Interviewer: The target is a bacterial transferase: MIKKIIGYIGLRMCNILPTNGSMINLGQQRIRAFFGKLFLSECGKYVNIQKNTSFSHTCKLGDYSGIGAGSNLFGTVIIGKYVMMGRNCTIHTQNHEFSRTDIPMCQQGPRPAKPVIIKDDVWIGDNVTILPGVTIGNGTILGASAVVAKDVPDFAIVGGNPAKILKYRNEKN

The starting nanobody, numbered sequentially like the target, is: QLQLVESGGGLVQAGGSMRLSCAASRNINRYNIGWHRQAPGKQRELVAKIIEDYISYADSVKGRFTISRDNTKNTVYLQMNSLKVEDTAVYYCAAYSGTSLYQYWGQGTQVTVSS

In silico complex, binder last:
Amino acid sequence: MIKKIIGYIGLRMCNILPTNGSMINLGQQRIRAFFGKLFLSECGKYVNIQKNTSFSHTCKLGDYSGIGAGSNLFGTVIIGKYVMMGRNCTIHTQNHEFSRTDIPMCQQGPRPAKPVIIKDDVWIGDNVTILPGVTIGNGTILGASAVVAKDVPDFAIVGGNPAKILKYRNEKN
Amino acid sequence: QLQLVESGGGLVQAGGSMRLSCAASRNINRYNIGWHRQAPGKQRELVAKIIEDYISYADSVKGRFTISRDNTKNTVYLQMNSLKVEDTAVYYCAAYSGTSLYQYWGQGTQVTVSS
Repeated sequence: MIKKIIGYIGLRMCNILPTNGSMINLGQQRIRAFFGKLFLSECGKYVNIQKNTSFSHTCKLGDYSGIGAGSNLFGTVIIGKYVMMGRNCTIHTQNHEFSRTDIPMCQQGPRPAKPVIIKDDVWIGDNVTILPGVTIGNGTILGASAVVAKDVPDFAIVGGNPAKILKYRNEKN
Repeated sequence: QLQLVESGGGLVQAGGSMRLSCAASRNINRYNIGWHRQAPGKQRELVAKIIEDYISYADSVKGRFTISRDNTKNTVYLQMNSLKVEDTAVYYCAAYSGTSLYQYWGQGTQVTVSS
């Protein structure tokens, strides 16, 4: 589709512009959002697509949500509203096949894709990794550098590698 | 807006089977679908989901529960086999759409598994 190609090229060209929220404001956030709307299958209002991000056109990005600088979203990642994503996050939706031991793993191909869902009002710290098929519940916090391998319940705060529930937001200390 | 109504809950003996239904007020083929459950005093947990073509289950129910949908009847099903007392909960159907991720919920149906 021509508009997806224009969006892709536009987003790549926008990498010469300053980060969103920089002291030097050339309208880069709105420009990135414009090309994001051309490229993504669904893109909301007031999005914060940052510098040097990579994502598939099959991704969906809801209102007031962002993709942090340097982050890579592989395959279908569906992001709801009010999601704050830190820098250098990595989201995977596909594992490599490895079950045969009689040929090199690089020759076994991929397993079927498993989309990732990030629901509303989620705070994702810097350098977070999310593994295939995970659903991140509403109102959650993913601590910096967490490796999230399992679904996260609503309002949970998780951290570590592998990420574990540390507590819930509505919980007294 | 989309309305969801669960049915099929009730009392069942451990080891038994039960099928929950979730009737939608309109077509659901573009929605991502989930079944959740909430036991007394516990957080609501996702037990089964259909995300586009991907189907997944919580570890606690894997191999025992099967989620499906019939778009001609606008209905989502949860087949529950080999039921355990720990499966006792109110079960909720949920539907999610697009980047808005509108979370439409049913009122829930009680499932009680007796030993």

Nothing here has been made or tested, so all structures and binding effects are predictions.

What happens with I51->Y + T99->S in the binder?

Designer: The pair is predicted to destabilize the complex greatly. In the parent sequence, I51 in CDR2 rests against target P115 and I117, while T99 in CDR3 hydrogen-bonds to target E42 and lies along K60, L61 and G62. Tyrosine adds bulk and serine removes a methyl group, but the variant cannot be placed reliably, so either could be responsible.

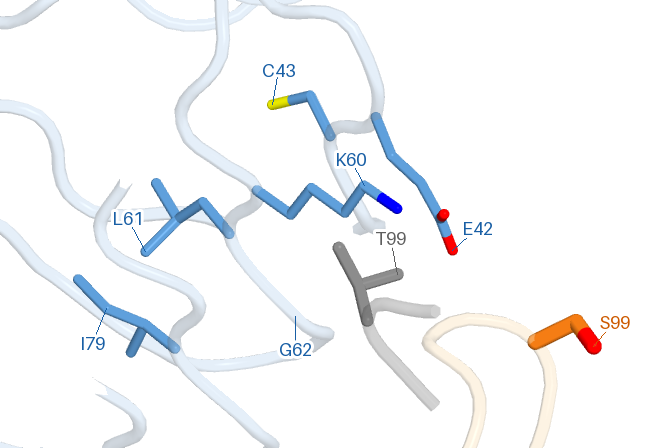
T99->S is shown near target E42, K60, L61 and G62, with the old side chain gray, the new one orange and target residues blue. These views use one predicted model apiece and draw its polar contacts as dashes; only those that persist from model to model count as bonds in the text.

Interviewer: And I51->F + L101->P?

Designer: That design is far inferior by the score. Binder L101 in CDR3 only grazes target D120, but proline could restrict the loop's backbone, and phenylalanine may fit poorly at position 51. With no dependable pose, both explanations are conjecture.

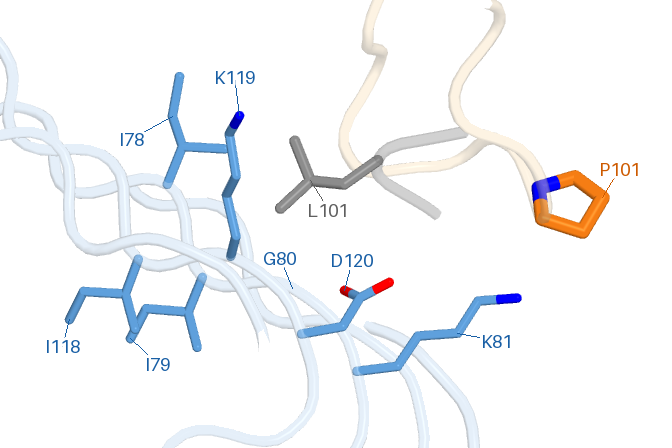
L101->P is overlaid on the parent pose near target G80, K81 and D120.

Interviewer: What about Y54->E + L101->K?

Designer: A large destabilization is predicted. The ring of binder Y54 in CDR2 covers target K114, P115 and G133, and glutamate probably cannot replace that broad surface, even with a lysine nearby. The new contacts are uncertain, and L101->K may contribute too.

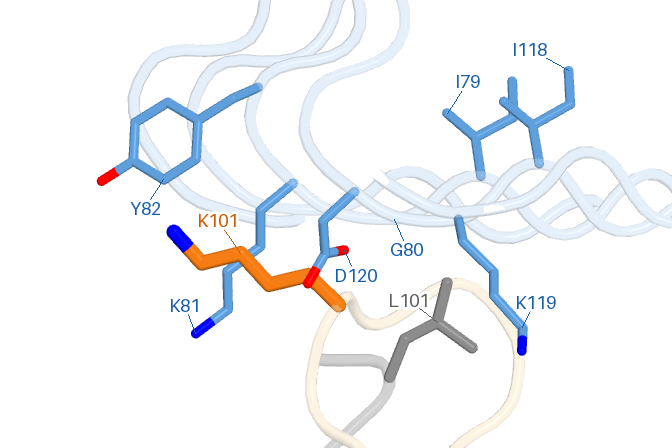
L101->K is overlaid on the parent pose near target K81, Y82 and D120.

Interviewer: How does Y54->Q + S100->E fare?

Designer: By the score it is much inferior, and no convincing arrangement emerges. The binder again gives up its Y54 ring, this time for a neutral side chain. Its S100 in CDR3 lightly brushes target K81 and D120, so glutamate there could meet either attraction or repulsion.

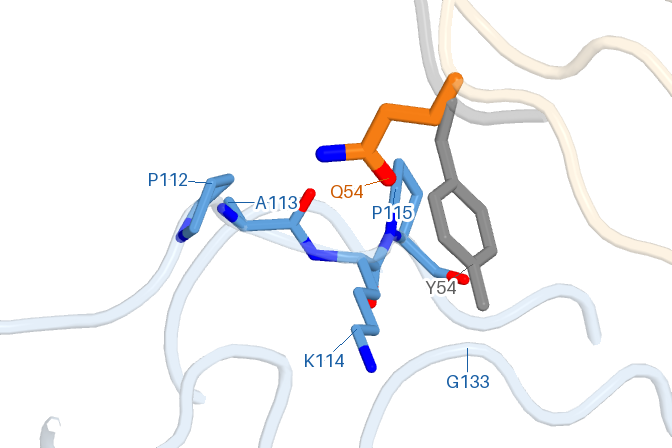
Y54->Q is overlaid on the parent pose beside target K114, P115 and G133.

Interviewer: What comes of K49->Q + Q103->K?

Designer: These replacements are predicted to destabilize the complex severely. Binder K49 in CDR2 forms a salt bridge with target D151 and hydrogen bonds to T135 and the G133 backbone. Glutamine lacks the charge for that bridge. Binder Q103 in CDR3 lies against target K119, which might repel a lysine. The variant's placement is too uncertain to confirm either idea.

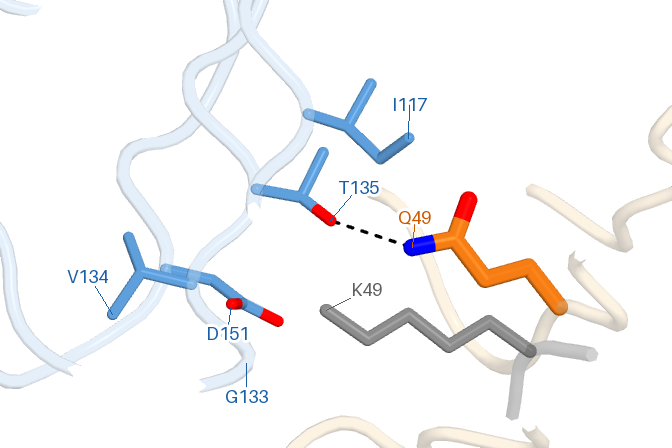
K49->Q is shown with target G133, T135 and D151.

Interviewer: And G98->A + Y102->H, both in CDR3?

Designer: It is about level by the score, so the parent sequence stays. Binder G98 barely reaches the target, whereas alanine settles against target K60. However, binder T99 loses its own K60 contact and its hydrogen bonds to target E42, which may cancel the gain. Neither residue at position 102 makes a lasting contact.

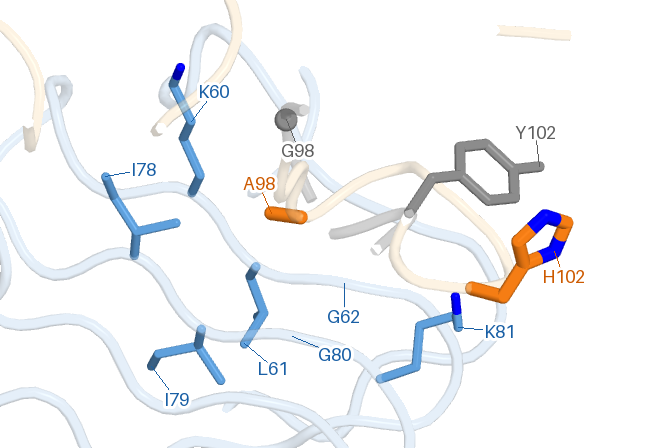
G98->A + Y102->H is shown with target K60, I78 and K81.

Interviewer: What does N32->L + Y96->W do?

Designer: It is predicted to stabilize the complex greatly, and it becomes the parent sequence. In CDR3, Y96 contacts only target K119, while tryptophan spreads across I78, G80, I117, K119 and D120 and hydrogen-bonds to D120. In CDR1, leucine packs against target I117, which asparagine only skims. Both plausibly suit the nonpolar isoleucine patch, though this design cannot divide the credit.

The binder also shifts. Its R30 gains a salt bridge to target E42 while nearing the like-charged K60, and its T99 backbone bonds to target K81 instead of E42. Binder I51 leaves target P115, and binder D59 loses its bridge to target K150.

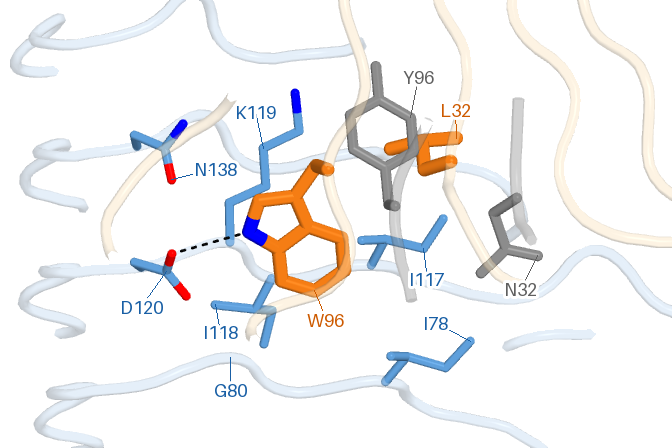
N32->L + Y96->W is shown with target I78, I117, K119 and D120.

Interviewer: What about G98->V alone?

Designer: This design is superior by the score and is carried forward. Glycine only brushes target K81 and D120, whereas valine rests against E42 and K60. Its branched side chain probably fills unused space, enough to outweigh a lost hydrogen bond between binder Y102 and target D121.

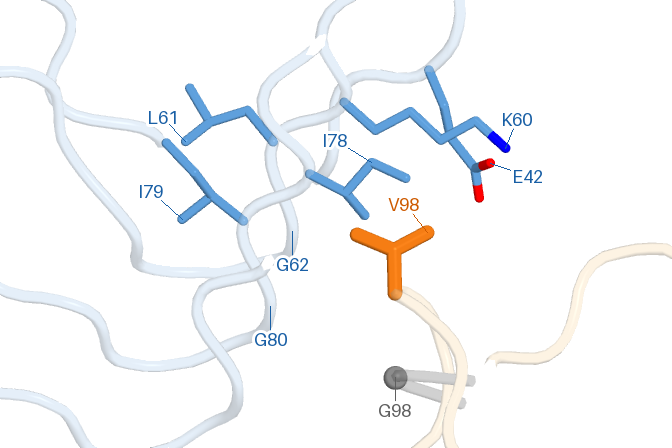
G98->V is shown beside target E42 and K60.

Interviewer: And W96->Y?

Designer: The reversal is predicted to destabilize the complex sharply. Tyrosine keeps target I117 and K119 but gives up I78, G80 and D120, including the hydrogen bond. Binder R30 also loses its bridge to target E42, and binder Y54 its bond to the target G133 backbone. This isolates the value of W96, whose larger ring system seems to steady the wider interface.

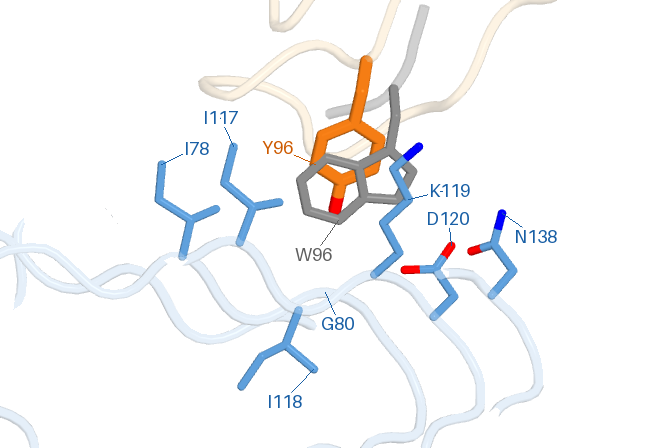
W96->Y is shown among target I78, G80, I117, K119 and D120.

Interviewer: How does R30->E + Y102->K compare?

Designer: It is far inferior by the score, with no trustworthy pose. Glutamate reverses the charge of R30 in CDR1, which pairs with target E42. Binder Y102 now leans on target N138 and makes a backbone hydrogen bond to D120, an arrangement that a flexible lysine may not support. Either change could matter.

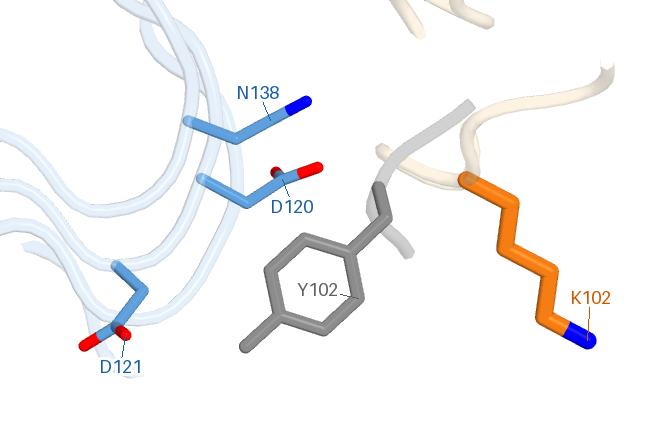
Y102->K is overlaid on the parent pose near target D120, D121 and N138.

Interviewer: What follows from W96->K + Y102->H?

Designer: Heavy destabilization is predicted, and the new contacts cannot be assigned. Lysine removes the binder's broad indole surface and could put a positive charge beside target K119. Y102->H appears in an earlier neutral pair, but Y102 now touches the target, so it cannot be assumed harmless.

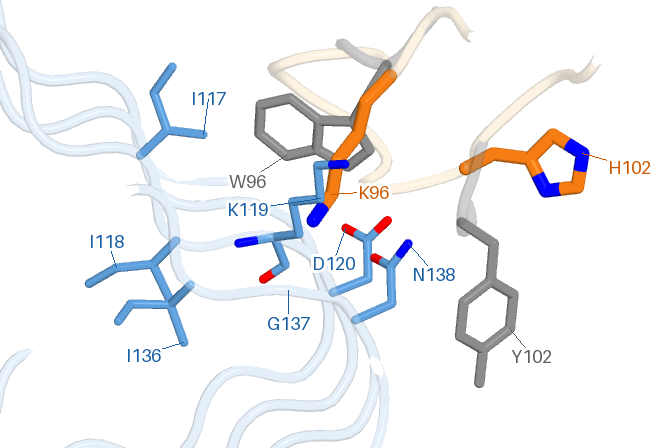
W96->K + Y102->H is overlaid on the parent pose near target I117, K119, D120 and N138.

Interviewer: And I51->Y + W96->Y?

Designer: By the score, this is much inferior to the parent sequence. Binder position 51 trades target I117 for P115, and position 96 again retreats to I117 and K119. Binder Y54 loses contacts, while binder D59 regains its bridge to target K150. Since W96->Y is so costly alone, this says little about Y51.

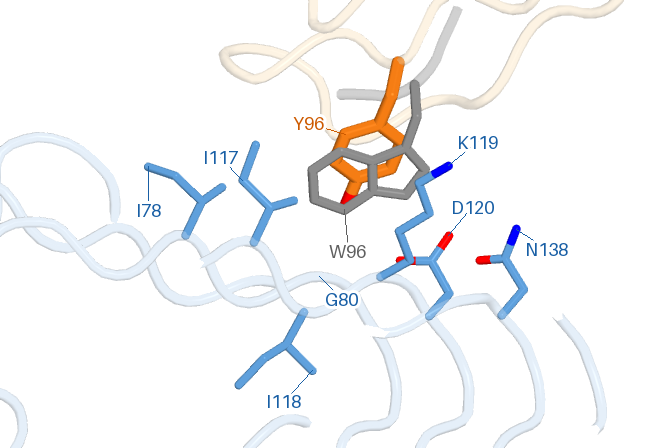
W96->Y is shown with target I78, I117, K119 and D120.

Interviewer: What happens with L32->V + E52->V?

Designer: The pair is predicted to destabilize the complex greatly, and the contacts do not really explain why. Binder V32 still meets target I117, and position 52 in CDR2 has no persistent contact either way. Binder Y54 loses its bond to target G133, but binder Y102 gains one to D121.

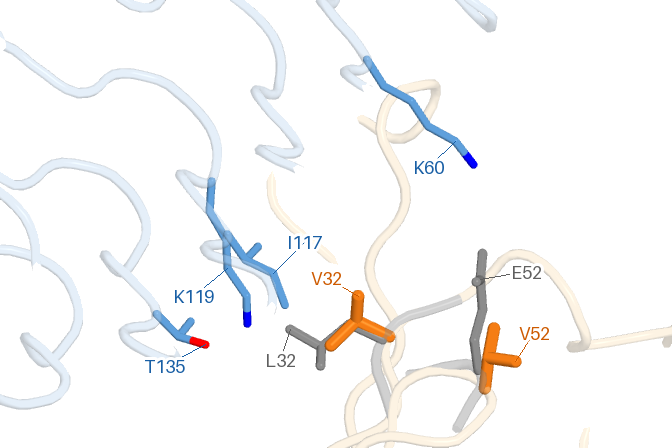
L32->V + E52->V is shown with target K60, I117, K119 and T135.

Interviewer: What about R30->D?

Designer: Predicted stability is essentially unchanged, and R30 stays. Aspartate makes no steady contact, so the binder sheds both an attraction to target E42 and a repulsion from K60, which may balance. That casts some suspicion on Y102->K in the earlier pair, although aspartate is not glutamate.

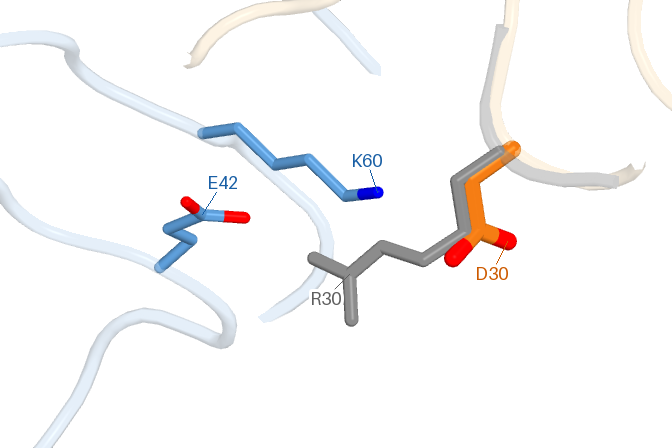
R30->D is shown near target E42 and K60.

Interviewer: How does L32->P + V98->Y fare?

Designer: It comes out inferior by the score. Binder Y98 keeps valine's partners, adds target L61 and G62, and hydrogen-bonds to E42. Yet binder P32 scarcely reaches target I117, and the binder's R30 salt bridge and Y54 hydrogen bond disappear. Proline may distort CDR1, or the bulky tyrosine may displace its neighbours.

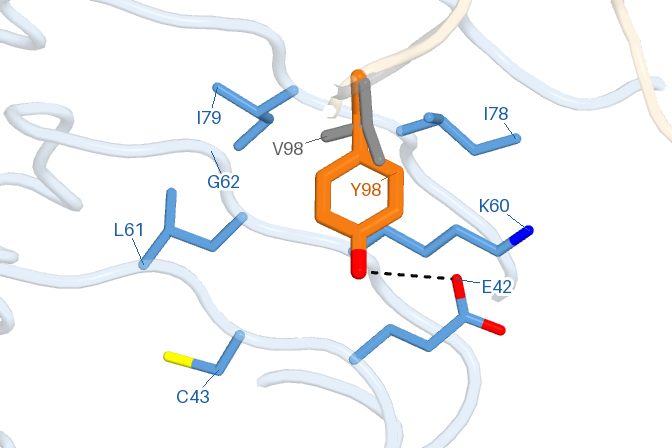
V98->Y is shown with target E42, K60, L61 and G62.

Interviewer: And I51->Y + Q103->D?

Designer: Together they are predicted to stabilize the complex, and both are kept. Binder Y51 retains target I117, adds I78 and hydrogen-bonds to K60. Binder Q103 hydrogen-bonds to target K119 and D154, whereas aspartate forms a salt bridge with K119 and bonds to N138, despite lying near the negative D154. Neither replacement is isolated. The earlier Y51 designs both have Y96, so its fit may depend on W96, or D103 may supply the gain.

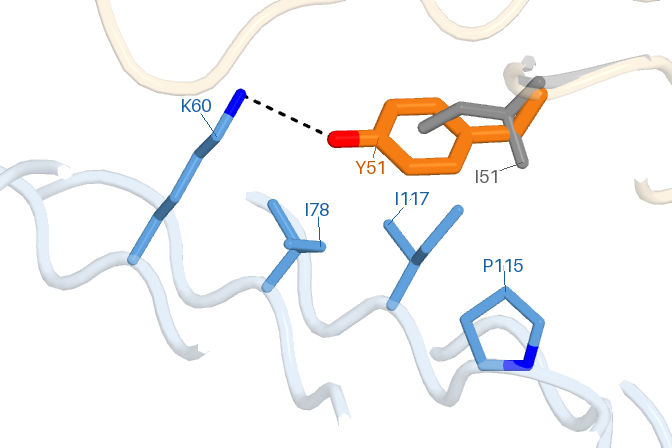
I51->Y is shown with target K60, I78, P115 and I117.

Interviewer: Which design ranks highest overall?

Designer: The one carrying N32->L + I51->Y + Y96->W + G98->V + Q103->D, which is far superior to the start by the score and has a confidently predicted interface: QLQLVESGGGLVQAGGSMRLSCAASRNINRYLIGWHRQAPGKQRELVAKIYEDYISYADSVKGRFTISRDNTKNTVYLQMNSLKVEDTAVYYCAAWSVTSLYDYWGQGTQVTVSS

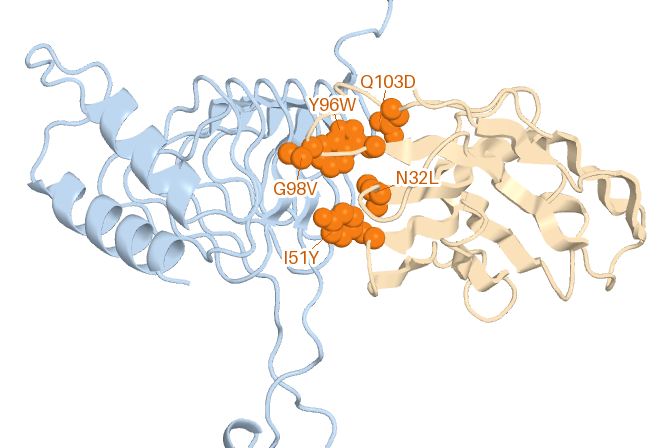
The whole final complex is shown with the target pale blue, the binder pale orange and side chains that differ from the start as orange spheres.

Interviewer: What does this target want from a binder?

Designer: The predictions favor covering target I78 and I117 with nonpolar surface, surrounded by matched polar contacts. The clearest evidence is for tryptophan at binder position 96, spanning that patch and bonding to target D120, and for valine over glycine at 98, against target E42 and K60.

Paired replacements give less direct support to the binder's leucine at 32 and tyrosine at 51 on the same patch, and to its tyrosines at 54 and 102 on either side. They also favor complementary charges, with binder K49 facing target D151 and binder D103 facing target K119.

The predictions argue against tyrosine or lysine at 96 and, more tentatively, against removing the ring at 54, neutralizing 49, or putting proline at 32 or 101.